# Nanobody mutations against a bacterial four-helix bundle protein

The target is a bacterial four-helix bundle protein.

Target sequence: MNYKELDAWKESMELVQLVYEITQKFPSEEKFGLVSQLRRASVSVPSNIAEGCSRSSNKEYKRFVEIALGSILELETQLIIAAKLKLIHSEHPVFKKIENTIKIMHGLIRFLKKNS

Starting nanobody, numbered sequentially rather than by an antibody scheme: EVQLVESGGGVVQPGRSLRLSCAASGFTLSDYYMHWVRQAPGKGLEWIGNIGTDSNTYYNPSLKSLVTISRDDSTNTLYLQMNSLRAEDTAIYYCARGPVPGLQVLSPEGLDSWGKGTLVTVSS

In silico complex, binder last:
Amino acid sequence: MNYKELDAWKESMELVQLVYEITQKFPSEEKFGLVSQLRRASVSVPSNIAEGCSRSSNKEYKRFVEIALGSILELETQLIIAAKLKLIHSEHPVFKKIENTIKIMHGLIRFLKKNS
Amino acid sequence: EVQLVESGGGVVQPGRSLRLSCAASGFTLSDYYMHWVRQAPGKGLEWIGNIGTDSNTYYNPSLKSLVTISRDDSTNTLYLQMNSLRAEDTAIYYCARGPVPGLQVLSPEGLDSWGKGTLVTVSS
């Protein structure tokens, strides 16, 4: 399976780009705070989806997709914090992108669970 | 159990329109790329198009002006709208599911689950 053809990977790659664009506008005092945390969480999502594709079993693949899910929930929480601190608008398109990506990842997890 | 059941086929006059349905059970339709494929008498499989998890559609360029694929997530049903039908559109029409949720496939190879098909005959 080519991970680059998965919507989970494609959507999470776009999410990384959005997070970097968002955090580029944050004040410099957040450089080693929220900026660093948001960027690390965002990159972790597609990285774990891709790494899971290298594994020989659906059980192991499912484990990496679950790690990616943890990272995107961490990212969502940190973006909600940023919105509460007025660093981004609470209706920024990134929130819908995250919701969509989470739905896609749940579908993949259901498939891997049934076929492990 | 995964099942796909096509309906809506029949005899139709040239120039008319027809809407086919595919009732899906045993899985969530919107998790997968869902496909329509047809086979004319004595011919190979011809991919018509698909609809992705984000509702974006992709079509065989030779059929793009004739067809529209849609779905209703509340009824777990896939649709194929065909317009301006011609005799060469006579075929068995199949719905089929992609092999993995969110995996885009643009051809009949690798499609996982198929319906039994519904016959469309375009005849005066």

Every structure and change in binding described here comes from computation, not from measurement.

## 1. Leu103Lys

The first candidate carries Leu103Lys in the binder's CDR3 loop. The starting design cannot be placed reliably on the target, so the leucine's contacts are unknown. The candidate ranks lower. Its placement is also uncertain, leaving no contacts to explain the result.

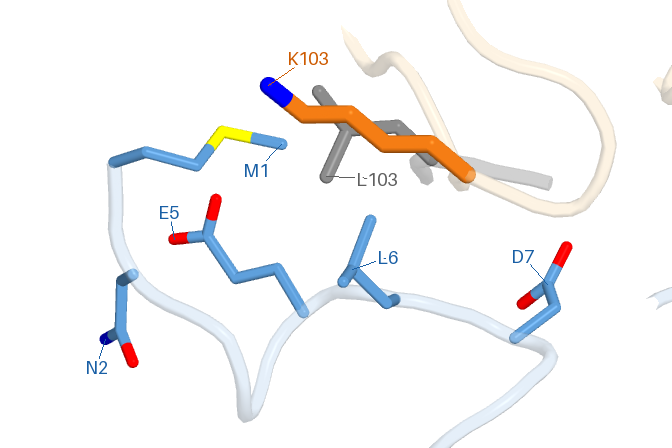
Leu103Lys near target Glu5, Leu6 and Asp7, with the old side chain gray, the new one orange and target residues blue. Here and below, any dashes link polar atoms that lie close in one sampled model; the description keeps to bonds found in a majority of the models.

## 2. Pro101Tyr

Pro101Tyr, also made in the starting design, replaces a CDR3 proline whose partners are likewise unknown. The calculation disfavors it, and no dependable binding geometry emerges to suggest why.

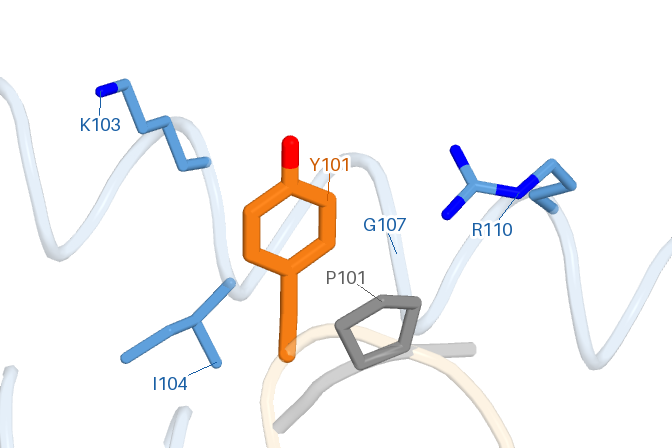
Pro101Tyr near target Ile104, Gly107 and Arg110, with the old binder laid onto the new pose.

## 3. Asp54Pro

Asp54Pro replaces an acidic CDR2 residue whose contacts are undefined. This mutation is predicted to stabilize the complex, and the candidate becomes the working design. The binder now has a credible pose, with Pro54 resting against target Asn100. Proline may help by restricting the loop's shape, by removing a charge, or both.

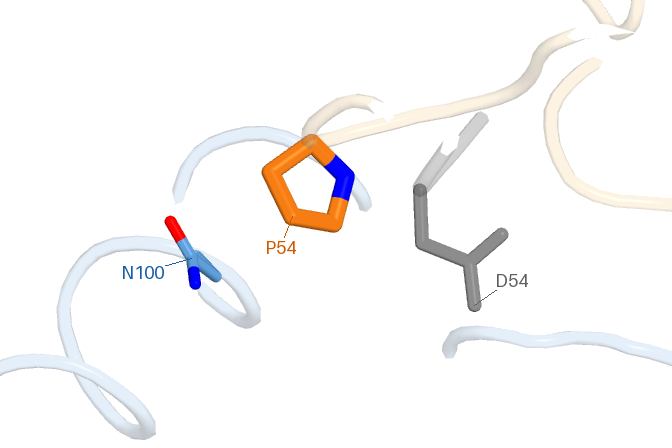
Asp54Pro beside target Asn100.

## 4. Asp31Trp and Gly102His

This candidate combines Asp31Trp and Gly102His. In CDR1, Asp31 lies against target Gly107 and forms a salt bridge with target Arg110, while Gly102 makes a backbone-to-backbone hydrogen bond with target Asp7. The pair ranks far lower, and the pose becomes uncertain. Lost charge pairing or crowding near the hydrogen bond could be responsible.

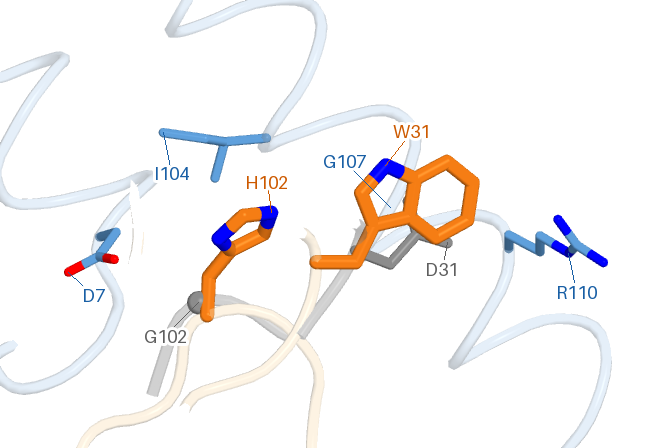
Asp31Trp and Gly102His with target Asp7, Ile104, Gly107 and Arg110.

## 5. Val100Gly

Val100Gly removes a CDR3 side chain that nestles against target Met1 and Phe111. The calculation strongly disfavors it. The binder loses its defined position, plausibly because glycine leaves those nonpolar residues uncovered and loosens the loop.

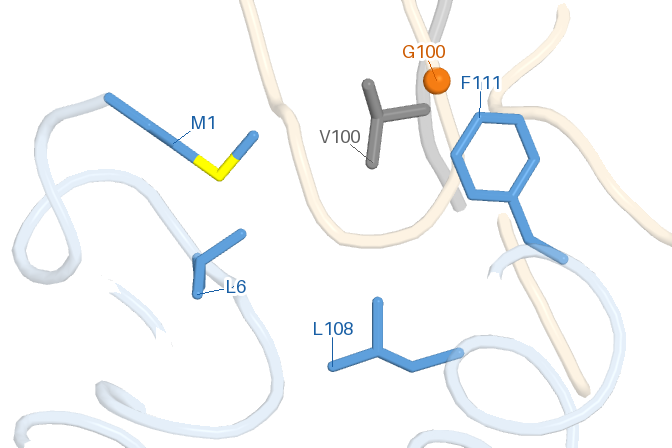
Val100Gly among target Met1, Leu6, Leu108 and Phe111.

## 6. Tyr32Asp

Tyr32Asp changes a CDR1 residue that only grazes target Phe111. It is predicted to destabilize the complex greatly, and no reliable pose remains. So light a contact hardly explains the loss. The ring may support the binder's own loops, or a charge may be unwelcome beside phenylalanine.

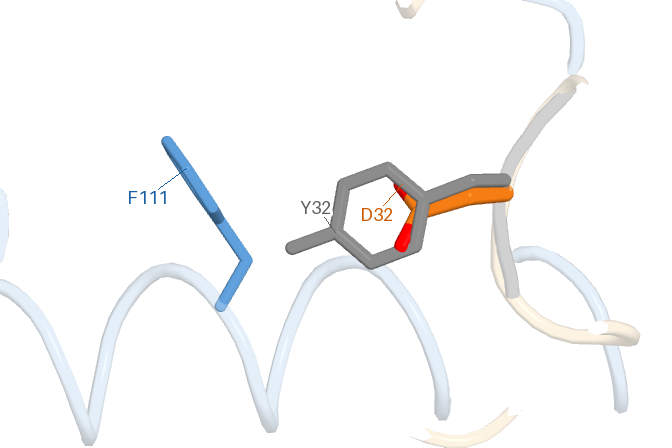
Tyr32Asp near target Phe111, with the variant laid onto the earlier design's pose.

## 7. Gly102Tyr

Gly102Tyr adds an aromatic ring where the binder's backbone bonds to that of target Asp7. The candidate ranks lower and cannot be placed with confidence. Glycine probably allows a close approach or a backbone turn that larger residues cannot match.

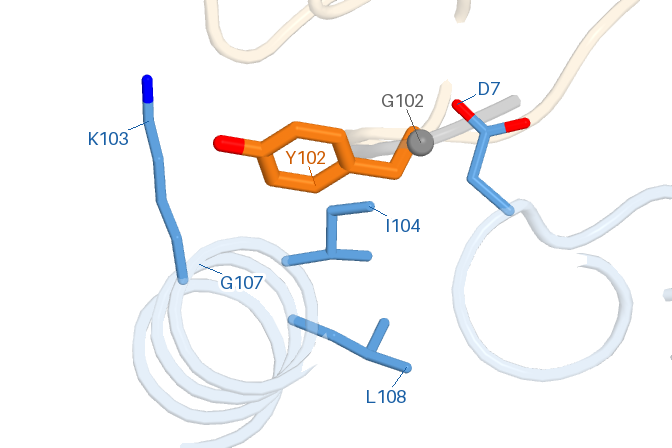
Gly102Tyr with target Asp7, Ile104 and Leu108.

## 8. Leu103Val

Leu103Val shortens the binder side chain that leans on target Glu5. The result ranks far below the working design, with its geometry unresolved. Valine branches closer to the backbone, so it may lose reach and distort the loop.

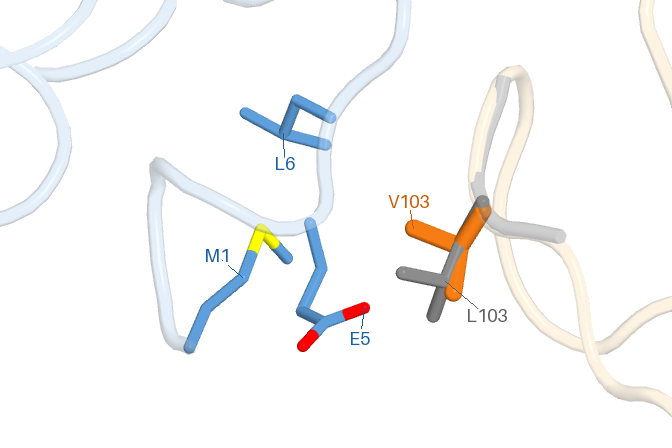
Leu103Val beside target Met1, Glu5 and Leu6.

## 9. Asp31Pro

Asp31Pro replaces the binder aspartate that touches target Gly107 and pairs with target Arg110. It is strongly disfavored, and the pose is no longer dependable. Proline cannot form the salt bridge and may also bend CDR1 unfavorably.

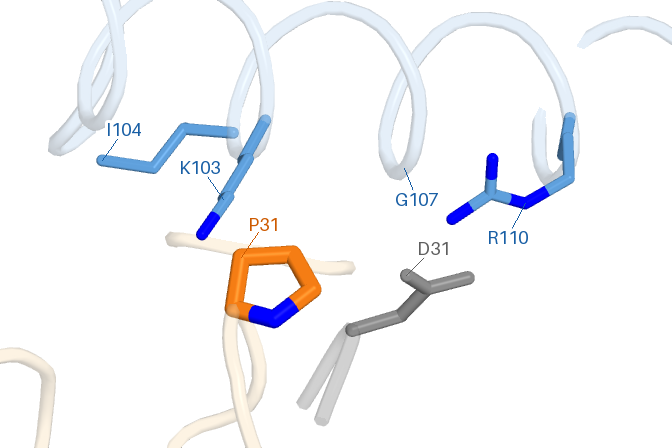
Asp31Pro near target Ile104, Gly107 and Arg110.

## 10. Pro101Phe

Pro101Phe enlarges a binder residue seated against target Gly107, Leu108 and Phe111. A large destabilization is predicted, with no trustworthy placement. Compact proline probably fits this stretch of helix and shapes CDR3 in a way that neither phenylalanine nor the earlier tyrosine can.

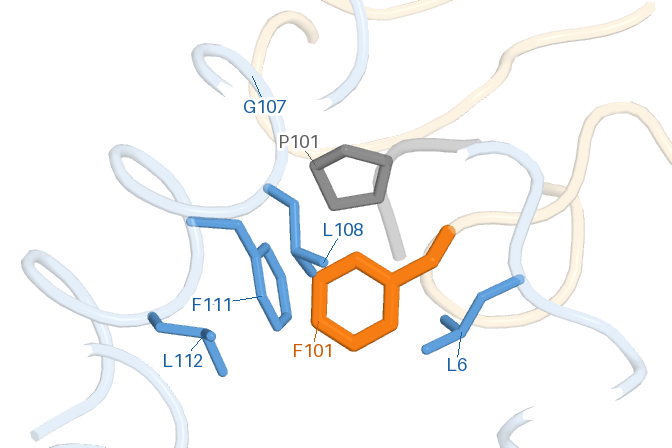
Pro101Phe with target Gly107, Leu108 and Phe111.

## 11. Leu103Tyr

Leu103Tyr puts a phenol ring at the binder's contact with target Glu5. The ranking is essentially unchanged, and the working design keeps leucine. Tyrosine touches target Met1, Glu5 and Leu6 and hydrogen-bonds to the backbone of target Asn2. However, binder Asp31 loses its packing against target Gly107, as does binder Pro54 against target Asn100. The gains and losses appear to cancel.

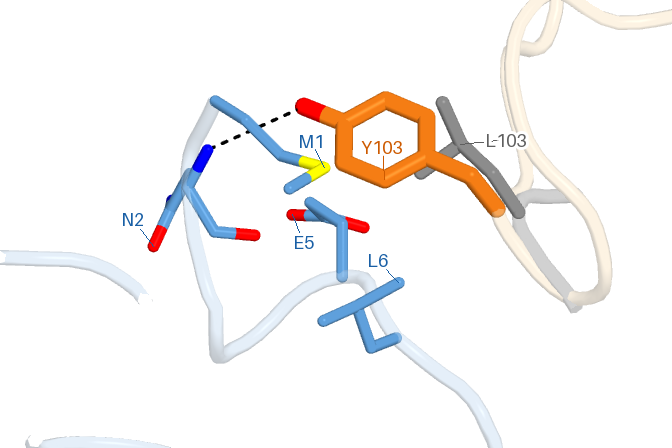
Leu103Tyr beside target Met1, Asn2, Glu5 and Leu6.

## 12. Pro54Arg and Leu103Trp

Pro54Arg and Leu103Trp alter the binder residues touching target Asn100 and Glu5, respectively. Together they rank lower and leave the binding mode unclear. Arginine may relax CDR2, or tryptophan may be too bulky, but their effects cannot be separated.

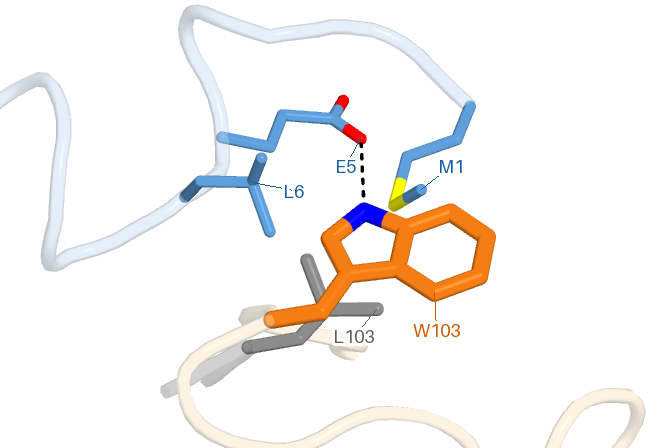
Leu103Trp near target Met1, Glu5 and Leu6.

## 13. Thr53Phe

Thr53Phe replaces a small CDR2 residue in contact with target Ile104. The calculation strongly favors it, and it joins Asp54Pro in the working design. Phe53 spreads across target Asn100, Lys103 and Ile104, although binder Pro54 gives up its close contact with Asn100. The broad ring likely buries more of the helix surface, including the hydrocarbon part of the lysine.

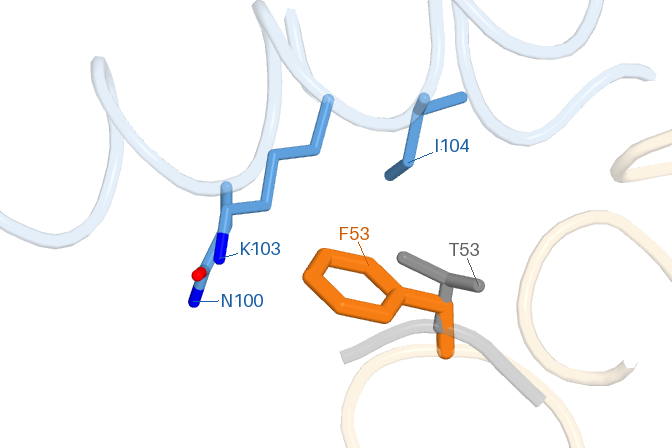
Thr53Phe against target Asn100, Lys103 and Ile104.

## 14. Leu29Phe and Ser30Met

Leu29Phe and Ser30Met change two CDR1 residues that lack persistent target contacts. The candidate ranks higher, and both mutations are carried forward. Neither new side chain engages the target consistently, so contacts do not explain the gain. An effect on loop shape is possible, from either mutation or both.

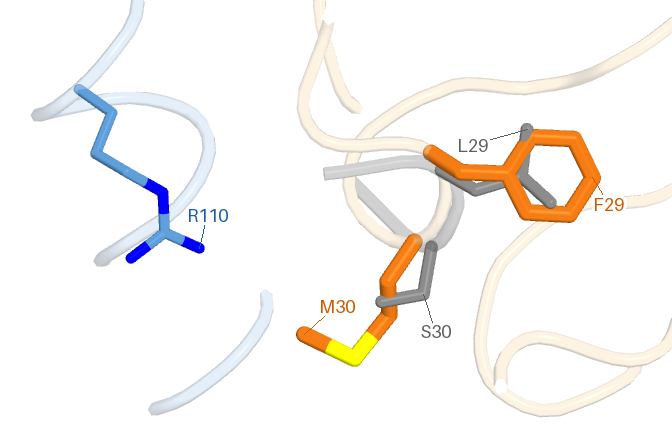
Leu29Phe and Ser30Met, shown with target Arg110.

## 15. Phe53Ser and Ser55Gly

Phe53Ser replaces the binder ring lying across target Asn100, Lys103 and Ile104, while Ser55Gly changes a neighbor with no lasting target contact. The pair is predicted to destabilize the complex sharply. Neither new residue maintains contact with the target. Losing the ring is the likelier cause, though glycine's flexibility may contribute.

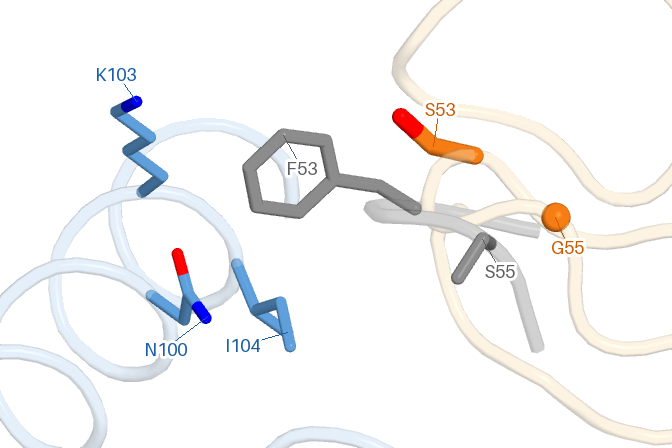
Phe53Ser and Ser55Gly near target Asn100, Lys103 and Ile104.

## 16. Asp31Met and Asn56His

Asp31Met changes the binder's partner for target Gly107 and Arg110, and Asn56His changes a CDR2 residue that brushes target Asp7 and Glu11. This candidate ranks far lower. Met31 lies against target Ile104 and Gly107, and His56 hydrogen-bonds to target Glu11, but the salt bridge is gone. That loss would fit the other substitutions at binder position 31, although histidine may share the blame.

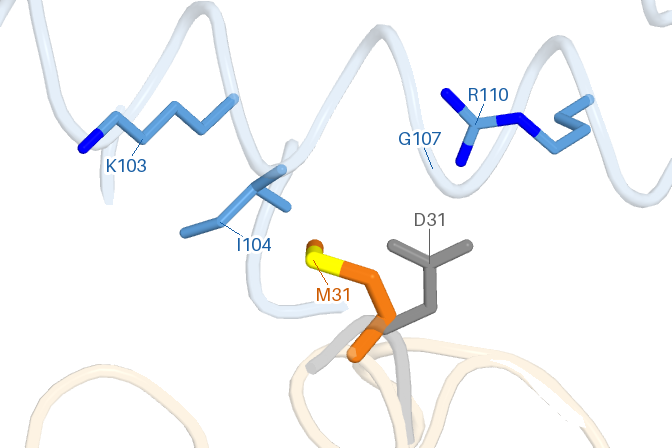
Asp31Met with target Lys103, Ile104, Gly107 and Arg110.

## 17. Gly102Arg

Gly102Arg adds a long, positive side chain at the binder's backbone link to target Asp7. It is heavily disfavored, and the pose becomes unreliable. As with tyrosine here, room or backbone shape seems to be the problem, even with an acidic partner nearby.

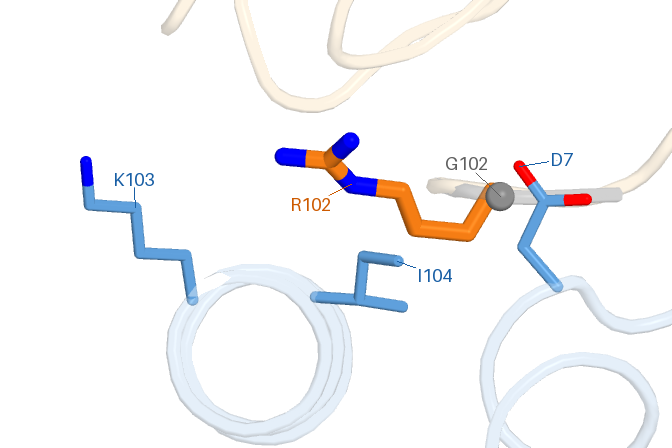
Gly102Arg near target Asp7, Lys103 and Ile104.

## 18. Pro54Asp and Val100Ile

Pro54Asp restores the starting residue where proline now only skims target Asn100, and Val100Ile enlarges the side chain meeting target Met1 and Phe111. The combination ranks much lower. Both positions keep their contacts, which therefore offer no explanation. Candidate 3 suggests that losing proline matters, but isoleucine may also fit less well.

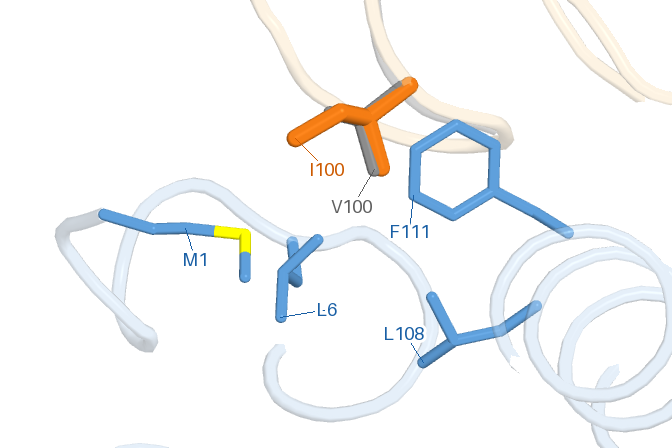
Val100Ile among target Met1, Leu6, Leu108 and Phe111.

## 19. Pro101Phe

Pro101Phe is now made in the updated working design, where the proline sits against target Gly107 and Phe111. The calculation again strongly disfavors it and gives no secure placement. The apparent need for a compact residue persists despite the changes in the other loops.

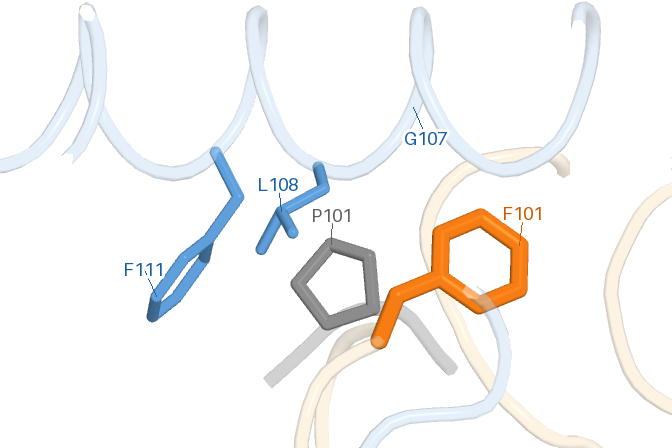
Pro101Phe beside target Gly107, Leu108 and Phe111.

## What the predictions favor

The best design is candidate 14, which carries Leu29Phe, Ser30Met, Thr53Phe and Asp54Pro. It ranks far above the start and has a confidently predicted interface.

Final sequence: EVQLVESGGGVVQPGRSLRLSCAASGFTFMDYYMHWVRQAPGKGLEWIGNIGFPSNTYYNPSLKSLVTISRDDSTNTLYLQMNSLRAEDTAIYYCARGPVPGLQVLSPEGLDSWGKGTLVTVSS

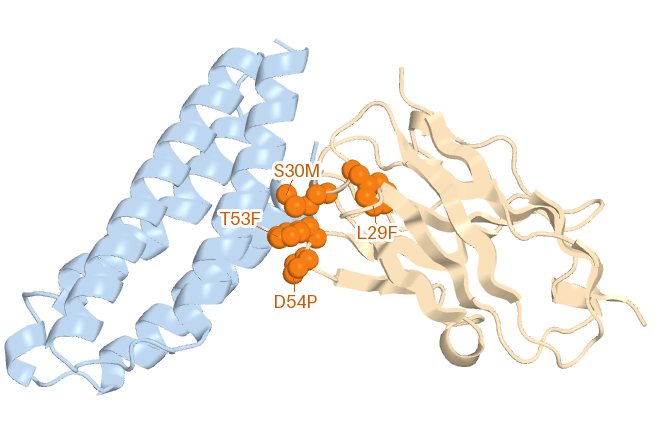
The final complex, with the target pale blue, the binder pale orange and side chains that differ from the start as orange spheres.

In CDR1, the predictions favor an acidic Asp31 that pairs with target Arg110 and lies against target Gly107. Binder Tyr33 contacts and hydrogen-bonds to target Asp7, though no alternative is tested. Binder Tyr32 and the Phe29 and Met30 pair are also preferred, despite little direct contact.

In CDR2, they favor an aromatic Phe53 across target Asn100, Lys103 and Ile104, with proline beside it at position 54.

In CDR3, they favor compact nonpolar residues, with Val100 against target Met1 and Phe111 and Pro101 against target Gly107 and Phe111. Binder Gly102 and Gln104 make backbone hydrogen bonds with target Asp7 and Glu5, respectively. Between them, Leu103 covers target Glu5 and Leu6, and tyrosine is the only tested replacement that ranks comparably.

The calculations argue against removing the binder's charge at position 31, shrinking its side chains at 53, 100 or 103, and adding bulk at 101 or 102. New contacts do not by themselves improve predicted binding when existing ones are lost in exchange.